# A nanobody against pyridoxal phosphate homeostasis protein

The surface this nanobody covers consists mostly of loops, bordered by short pieces of helix and strand, and mixes charged, polar and nonpolar side chains. It belongs to the pyridoxal phosphate homeostasis protein of *Buchnera aphidicola* subsp. *Schizaphis graminum*.

Target: MNNININIKIIKKKIQYFLKKNNYPLKKIKIIAVSKNQGIDKIKLAISSGIHEFGENYVQEGIDKIQKLKKYQNIIWHFIGKVQSNKTKIIAENFDWCQTIDREKIAILLNKYREKKSFPMNVLMQINISNEVTKNGICIKNYKKLAKTISLMPNLNFRGIMMMPEVEKKMIKQNDNYKNGNFIFNELKKEYQSIDTLSLGTSFDIENALLFHSNMIRIGRFIFKNQVR

Starting nanobody: QVQLVESGGALVQPGGSLRLSCAASGRTSSIIVIRWYRQAPGKEREWVAYIDYRGNRTLYEDSVKGRFTISRDDARNTVYLQMNSLKPEDTAVYYCAAIINVRGIKTLYWGQGTQVTVSS

Predicted starting complex, target first:
Amino acid sequence: MNNININIKIIKKKIQYFLKKNNYPLKKIKIIAVSKNQGIDKIKLAISSGIHEFGENYVQEGIDKIQKLKKYQNIIWHFIGKVQSNKTKIIAENFDWCQTIDREKIAILLNKYREKKSFPMNVLMQINISNEVTKNGICIKNYKKLAKTISLMPNLNFRGIMMMPEVEKKMIKQNDNYKNGNFIFNELKKEYQSIDTLSLGTSFDIENALLFHSNMIRIGRFIFKNQVR
Amino acid sequence: QVQLVESGGALVQPGGSLRLSCAASGRTSSIIVIRWYRQAPGKEREWVAYIDYRGNRTLYEDSVKGRFTISRDDARNTVYLQMNSLKPEDTAVYYCAAIINVRGIKTLYWGQGTQVTVSS
């Protein structure tokens, strides 16, 4: 029995308990294992424990893992780092999802370099709800224009939005951010039929993300750490 | 919901010409993009040509530019690939593929392929 298997079971139990306790629909919540800085052996253990979707923050590290794990036919790779313009070709050629579109230039470039792939790329728009200049994501005042641009890209599937937690923020402010995120998500669902994914929450704030109807959770260190009871 | 049937593959001498057809049936009004791919024996499937239905934009792989032309006939729900100046390295099974809007999600559909052989 490995610690990764136990950690995954704990996370799944915590999610199911929250949904049941709050009378939410028993809908499957996607768990994205954030595998940055993790070796291939730990990723294989996560796969054997029922994880099929992985998030990578760094392009070269991610590509090395995708290549080495190519024999596993059912792995879905998410790019969850900041997209640099000069890395868009590599990202579009190798990843199934990009959760971090935050400007029109990135959407256009990803679409261009995805033209030659068989399957469209699934994408999320990253929202910067706090409006801090140093934070990644499109500001709340400009999201509608970016959403329209993404929706017109024939080689992208516009699936919804992603937000990062405010690590140094108080819980009260974090609740307001996720509430606003859920509001934006529902507004986009009214306009675009493709919108079905709200990527909120990490191991740090799973219950708060679920409270505001997240259906995709990104979990890193908690899955891969060695010391779990 | 969409079926794609390729036809027109044949044995042809180098320098010859061939026109492939991709006939679409079913929910053809939802087609966004048609692409041609080819797969030579022992090789991975590679992209050849692209037509965007919304803007009628066409794109070609570098090795076929100037020799291949993709076009469409909306009345017949058919996309053509005109292949001129054929070379032995063009020998492959040619597939058409459509990207279709299914309830807002772009989904890929494949045809079964047609064999093109270029040899003396």

Structures and outcomes alike come from computational prediction, and none is measured. Numbering is sequential along each chain, with no antibody scheme applied. Every replacement is made in the binder, on the best design so far, called the parent.

## Trial 1

What does Thr58→Ile + Arg103→Lys + Leu108→Pro do to the starting design?

Prediction: Modelled affinity is far higher, and this becomes the parent. The starting design cannot be placed reliably on the target. Now Pro108 in CDR3 rests against target Phe119, Lys103 grazes target Gln193, and Ile58 in CDR2 makes no lasting contact. Proline pairs well with aromatic rings and stiffens a loop, which may help, but no replacement is tested alone.

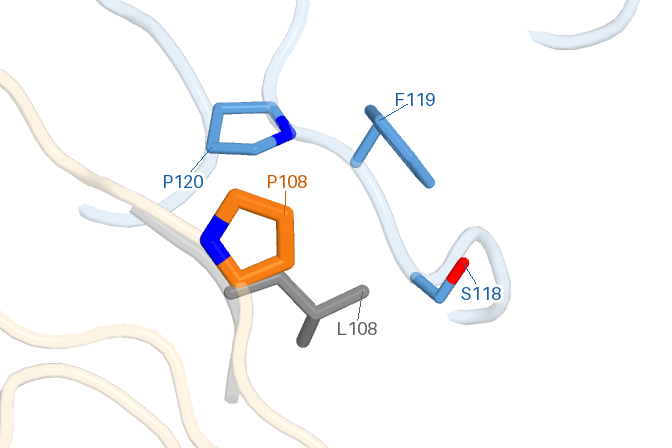
Binder Leu108→Pro near target Ser118, Phe119 and Pro120, with the old side chain gray, the new one orange and target residues blue. The close-ups each come from a single predicted structure, whose polar contacts are dashed; the text goes by what most predictions agree on, which may be fewer bonds.

## Trial 2

How does Arg35→Ser + Asp52→Asn + Arg54→Thr fare?

Prediction: Computed affinity is lower, so the parent stays. Arg35 in CDR1 hydrogen-bonds to target Asn155 and the backbone of target Glu115 and Lys117; serine, probably too short, loses these bonds. In CDR2, position 52 leaves target Pro154, position 54 loses a faint touch on target Leu152, and unchanged Tyr50 also loses contacts. Removing Arg35 is a plausible cause.

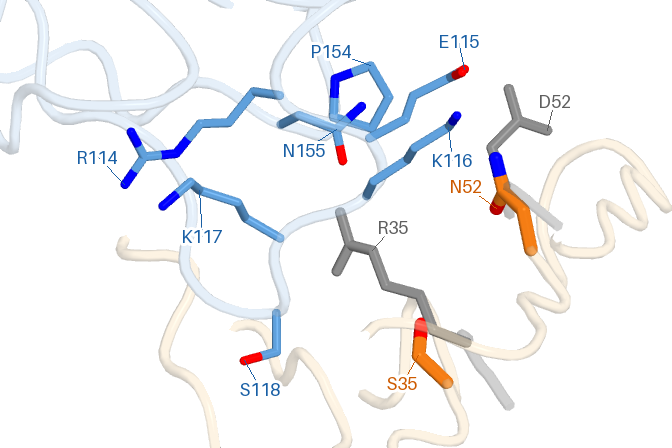
Binder Arg35→Ser + Asp52→Asn, with target Glu115, Lys117, Pro154 and Asn155.

## Trial 3

What follows from Ile32→Leu + Tyr53→Leu + Lys103→Arg?

Prediction: Expected affinity is essentially unchanged, and the parent is kept. Either nonpolar side chain at CDR1 position 32 lies against target Pro154. Position 53 stays out of contact and position 103 stays peripheral. New hydrogen bonds from binder Arg54 and Lys106 to the target backbone bring no evident benefit.

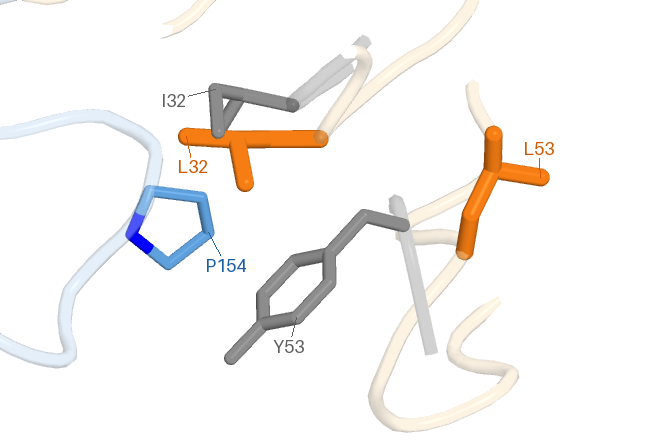
Binder Ile32→Leu + Tyr53→Leu, with target Pro154.

## Trial 4

How does Asp52→Asn + Tyr53→Leu + Ile99→Thr compare with the parent?

Prediction: The variant has higher predicted affinity, and all three replacements carry forward. Asn52 only brushes target Pro154, where aspartate sat closer, and Leu53 makes no lasting contact. In CDR3, Thr99 trades isoleucine's packing against target Pro120 for light touches on target Ser118 and Pro154. These looser contacts do not explain the gain. It may be indirect: binder Lys106 adds a hydrogen bond to the backbone of target Met153, and binder Pro108 reaches target Ser118.

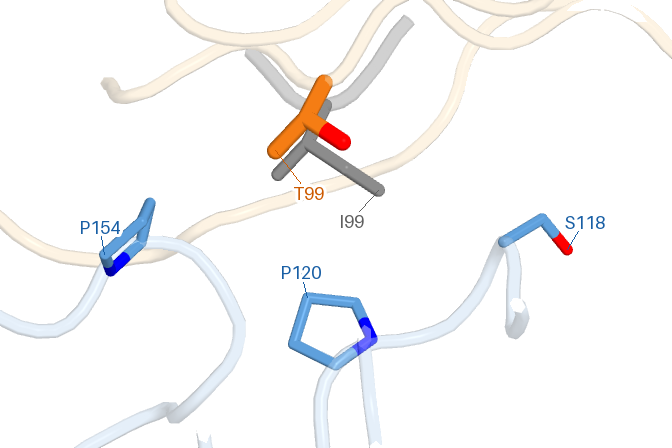
Binder Ile99→Thr, with target Ser118, Pro120 and Pro154.

## Trial 5

What is the effect of Ser30→Ala + Ile32→Leu + Ile100→Val?

Prediction: Slightly higher modelled affinity makes this the new parent. Positions 30 in CDR1 and 100 in CDR3 have no stable target contact before or after. Leu32 meets target Pro154 as isoleucine did, and binder Val33 now joins it, perhaps making this nonpolar patch a little snugger.

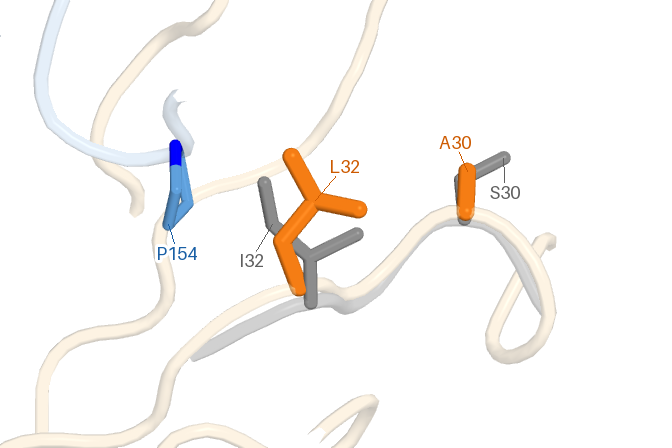
Binder Ile32→Leu + Ser30→Ala, with target Pro154.

## Trial 6

What happens with Tyr50→Ala + Ile105→Gln + Lys106→Met?

Prediction: Computed affinity is far lower, with no reliable binding arrangement, and the parent stays. In the parent, Tyr50 lies against target Glu115 and hydrogen-bonds to target Asn155, while Ile105 contacts target Arg159 and Ser194. Lys106 in CDR3 runs along target Pro120, Pro154 and Asn157 and hydrogen-bonds to the backbone of target Met153 and Leu156. Methionine has similar reach but lacks lysine's amino group. Any of these losses could matter.

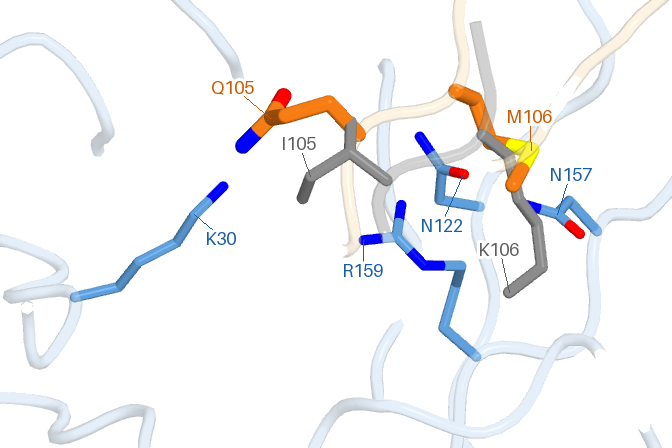
Binder Lys106→Met + Ile105→Gln, with target Lys30, Asn122, Asn157 and Arg159.

## Trial 7

Where does Arg57→Tyr + Lys106→Met + Pro108→Tyr lead?

Prediction: It leads to far lower expected affinity and an uncertain placement, and is dropped. The parent's Arg57 in CDR2 forms a salt bridge with target Glu115, which neutral tyrosine cannot replace. Lys106 again loses its amino group, and bulky Tyr108 may fit poorly where proline meets target Ser118 and Phe119.

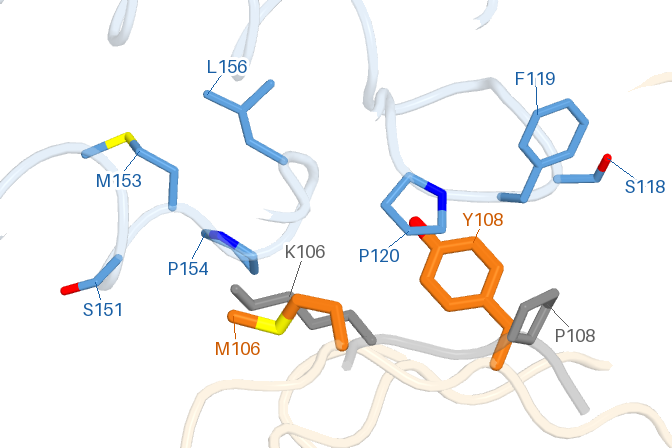
Binder Lys106→Met + Pro108→Tyr, with target Ser118, Phe119, Met153 and Leu156.

## Trial 8

How does the design respond to Arg35→Gln + Arg57→His + Lys106→Phe?

Prediction: Modelled affinity is far lower than that of the parent, which is retained. No trustworthy complex emerges. Glutamine may fall short of Arg35's partners in the target backbone, and mostly neutral histidine is a poorer match for target Glu115. Phenylalanine offers packing surface but none of lysine's side-chain hydrogen bonds.

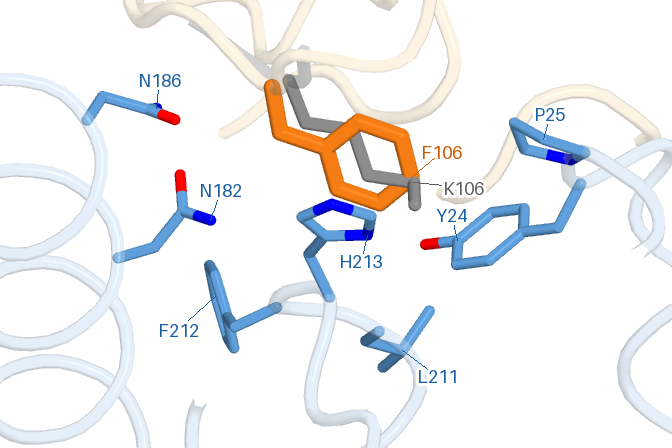
Binder Lys106→Phe, with target Tyr24, Pro25, Asn182 and Phe212.

## Trial 9

What comes of Arg35→Ala + Gly104→Thr + Lys106→Trp?

Prediction: Affinity is predicted to be far lower, so nothing carries forward. The binder's placement is again in doubt. Both Arg35 and Lys106 lose the groups that bond to the target backbone. Threonine may also restrict CDR3 where flexible Gly104 skims target Asn157, Gln193 and Ser194.

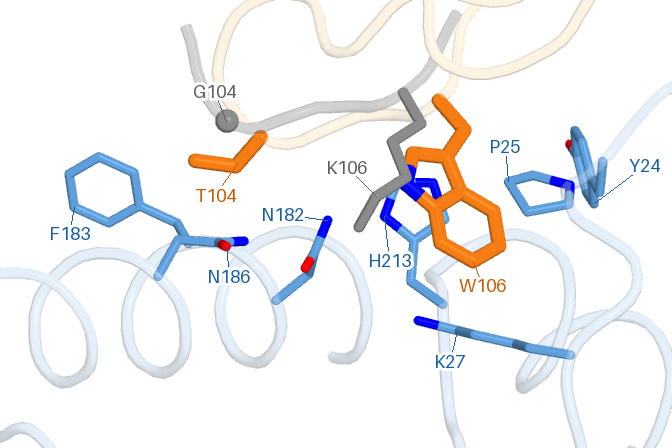
Binder Lys106→Trp + Gly104→Thr, with target Tyr24, Pro25, Asn182 and Phe183.

## Trial 10

What does Val33→Leu + Leu59→Arg + Pro108→Gln yield?

Prediction: It yields far lower computed affinity, and the parent stands. Yet Leu33 keeps valine's contact with target Pro154, and Arg59 in CDR2 swaps packing against target Glu115 for a salt bridge. Gln108 retains proline's partners and adds a hydrogen bond to the backbone of target Ser118. Other polar contacts appear too, while binder Leu32 leaves target Pro154 and binder Arg35 leaves target Lys117. Those losses may outweigh the gains, but the contacts do not readily explain so large a drop.

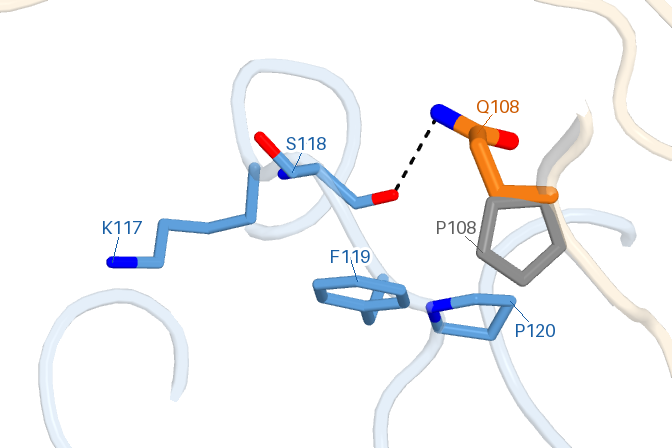
Binder Pro108→Gln, with target Lys117, Ser118, Phe119 and Pro120.

## Trial 11

How does Ala30→Ser + Arg57→Asp + Lys103→Arg turn out?

Prediction: Expected affinity is lower, and the variant is set aside. Asp57 loses arginine's packing and salt bridge with target Glu115, and its negative charge may be repelled there. Binder Leu32 and Val33 also leave target Pro154, although some contacts form elsewhere. Positions 30 and 103 behave as before, making the charge reversal the likeliest cause.

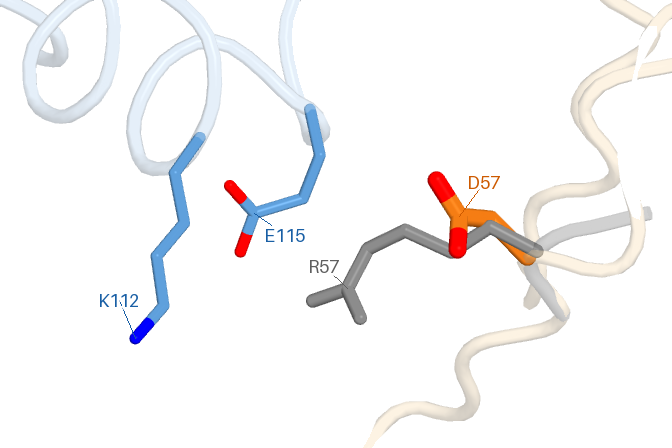
Binder Arg57→Asp, with target Lys112 and Glu115.

## Trial 12

What results from Asn52→Phe + Arg57→Asn + Pro108→Thr?

Prediction: The result is far lower modelled affinity and no dependable placement, so the parent remains. Asparagine cannot form a salt bridge with target Glu115, and threonine lacks the ring that lay against target Phe119. Phe52 may also crowd target Pro154, which Asn52 only grazed.

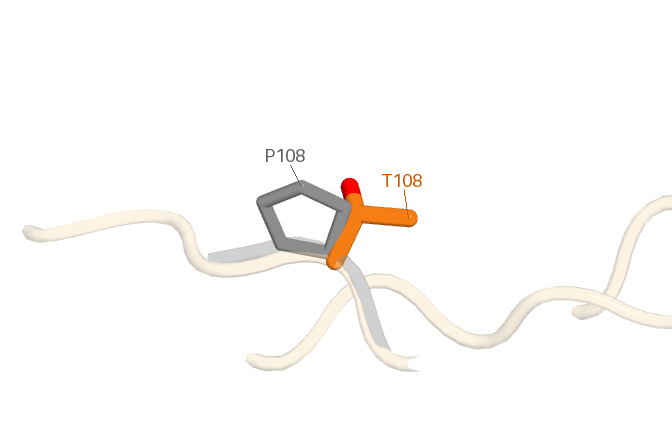
Binder Pro108→Thr in close-up.

## Trial 13

How does Ser29→Asp + Gly55→Asn + Lys103→Arg compare?

Prediction: Computed affinity is about level, and the parent is kept. Positions 29 in CDR1 and 55 in CDR2 stay off the interface, and either basic residue at 103 merely brushes target Gln193. Binder Arg57 nears the like charge of target Lys112 and binder Ile105 leaves target Arg159, with little net effect.

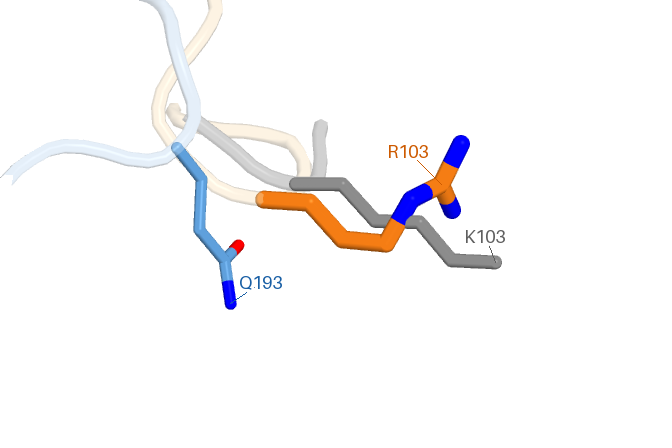
Binder Lys103→Arg, with target Gln193.

## Trial 14

What is the outcome of Lys103→Leu + Gly104→Thr + Lys106→Asn?

Prediction: This CDR3 variant has far lower expected affinity and is not adopted. Its position on the target is uncertain. The parent's Lys103 and Gly104 make only marginal contacts, so suspicion falls on Asn106, probably too short to reach the backbone of target Met153 and Leu156. Losing glycine could also reshape the loop.

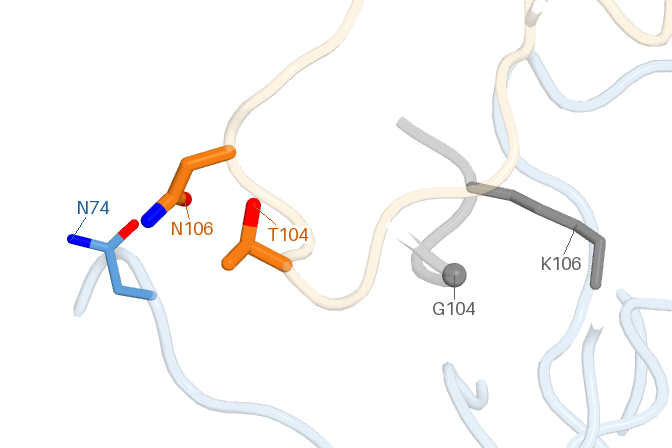
Binder Lys106→Asn + Gly104→Thr, with target Asn74.

## What this target wants

The best design comes from trial 5, with far higher predicted affinity than the start and a confidently modelled interface. It carries Ser30→Ala + Ile32→Leu + Asp52→Asn + Tyr53→Leu + Thr58→Ile + Ile99→Thr + Ile100→Val + Arg103→Lys + Leu108→Pro.

Final nanobody: QVQLVESGGALVQPGGSLRLSCAASGRTSAILVIRWYRQAPGKEREWVAYINLRGNRILYEDSVKGRFTISRDDARNTVYLQMNSLKPEDTAVYYCAATVNVKGIKTPYWGQGTQVTVSS

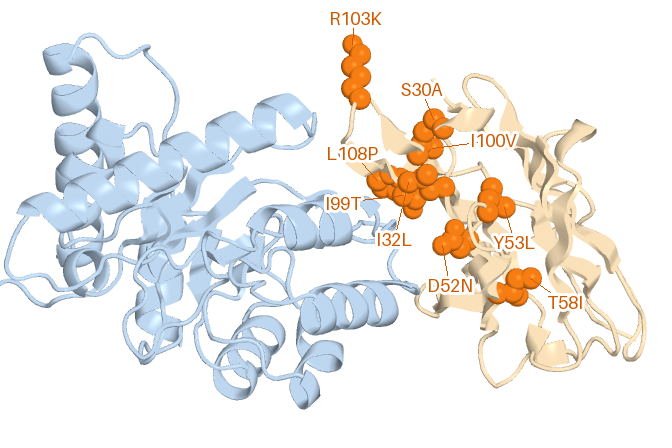
The final complex, with the target pale blue, the binder pale orange and side chains that differ from the start as orange spheres.

Because replacements come in groups, preferences at single positions are inferences. The predictions favor long hydrogen-bond donors that reach the target backbone: Arg35 for target Glu115 and Lys117, and Lys106 for target Met153 and Leu156. Around target Glu115, they favor positive Arg57, aromatic Tyr50 and nonpolar Leu59.

Packing comes from Pro108 against target Ser118 and Phe119, aliphatic residues at 32 and 33 against target Pro154, and Ile105 against target Arg159 and Ser194. The binder's framework aromatics Tyr37, Trp47 and Trp110, never varied here, cover target Lys116 and Ser118.

The predictions accept lysine or arginine at binder position 103. They disfavor shortening Arg35, removing the positive charge at 57, and replacing Lys106 or Pro108, even when the resulting design gains polar contacts.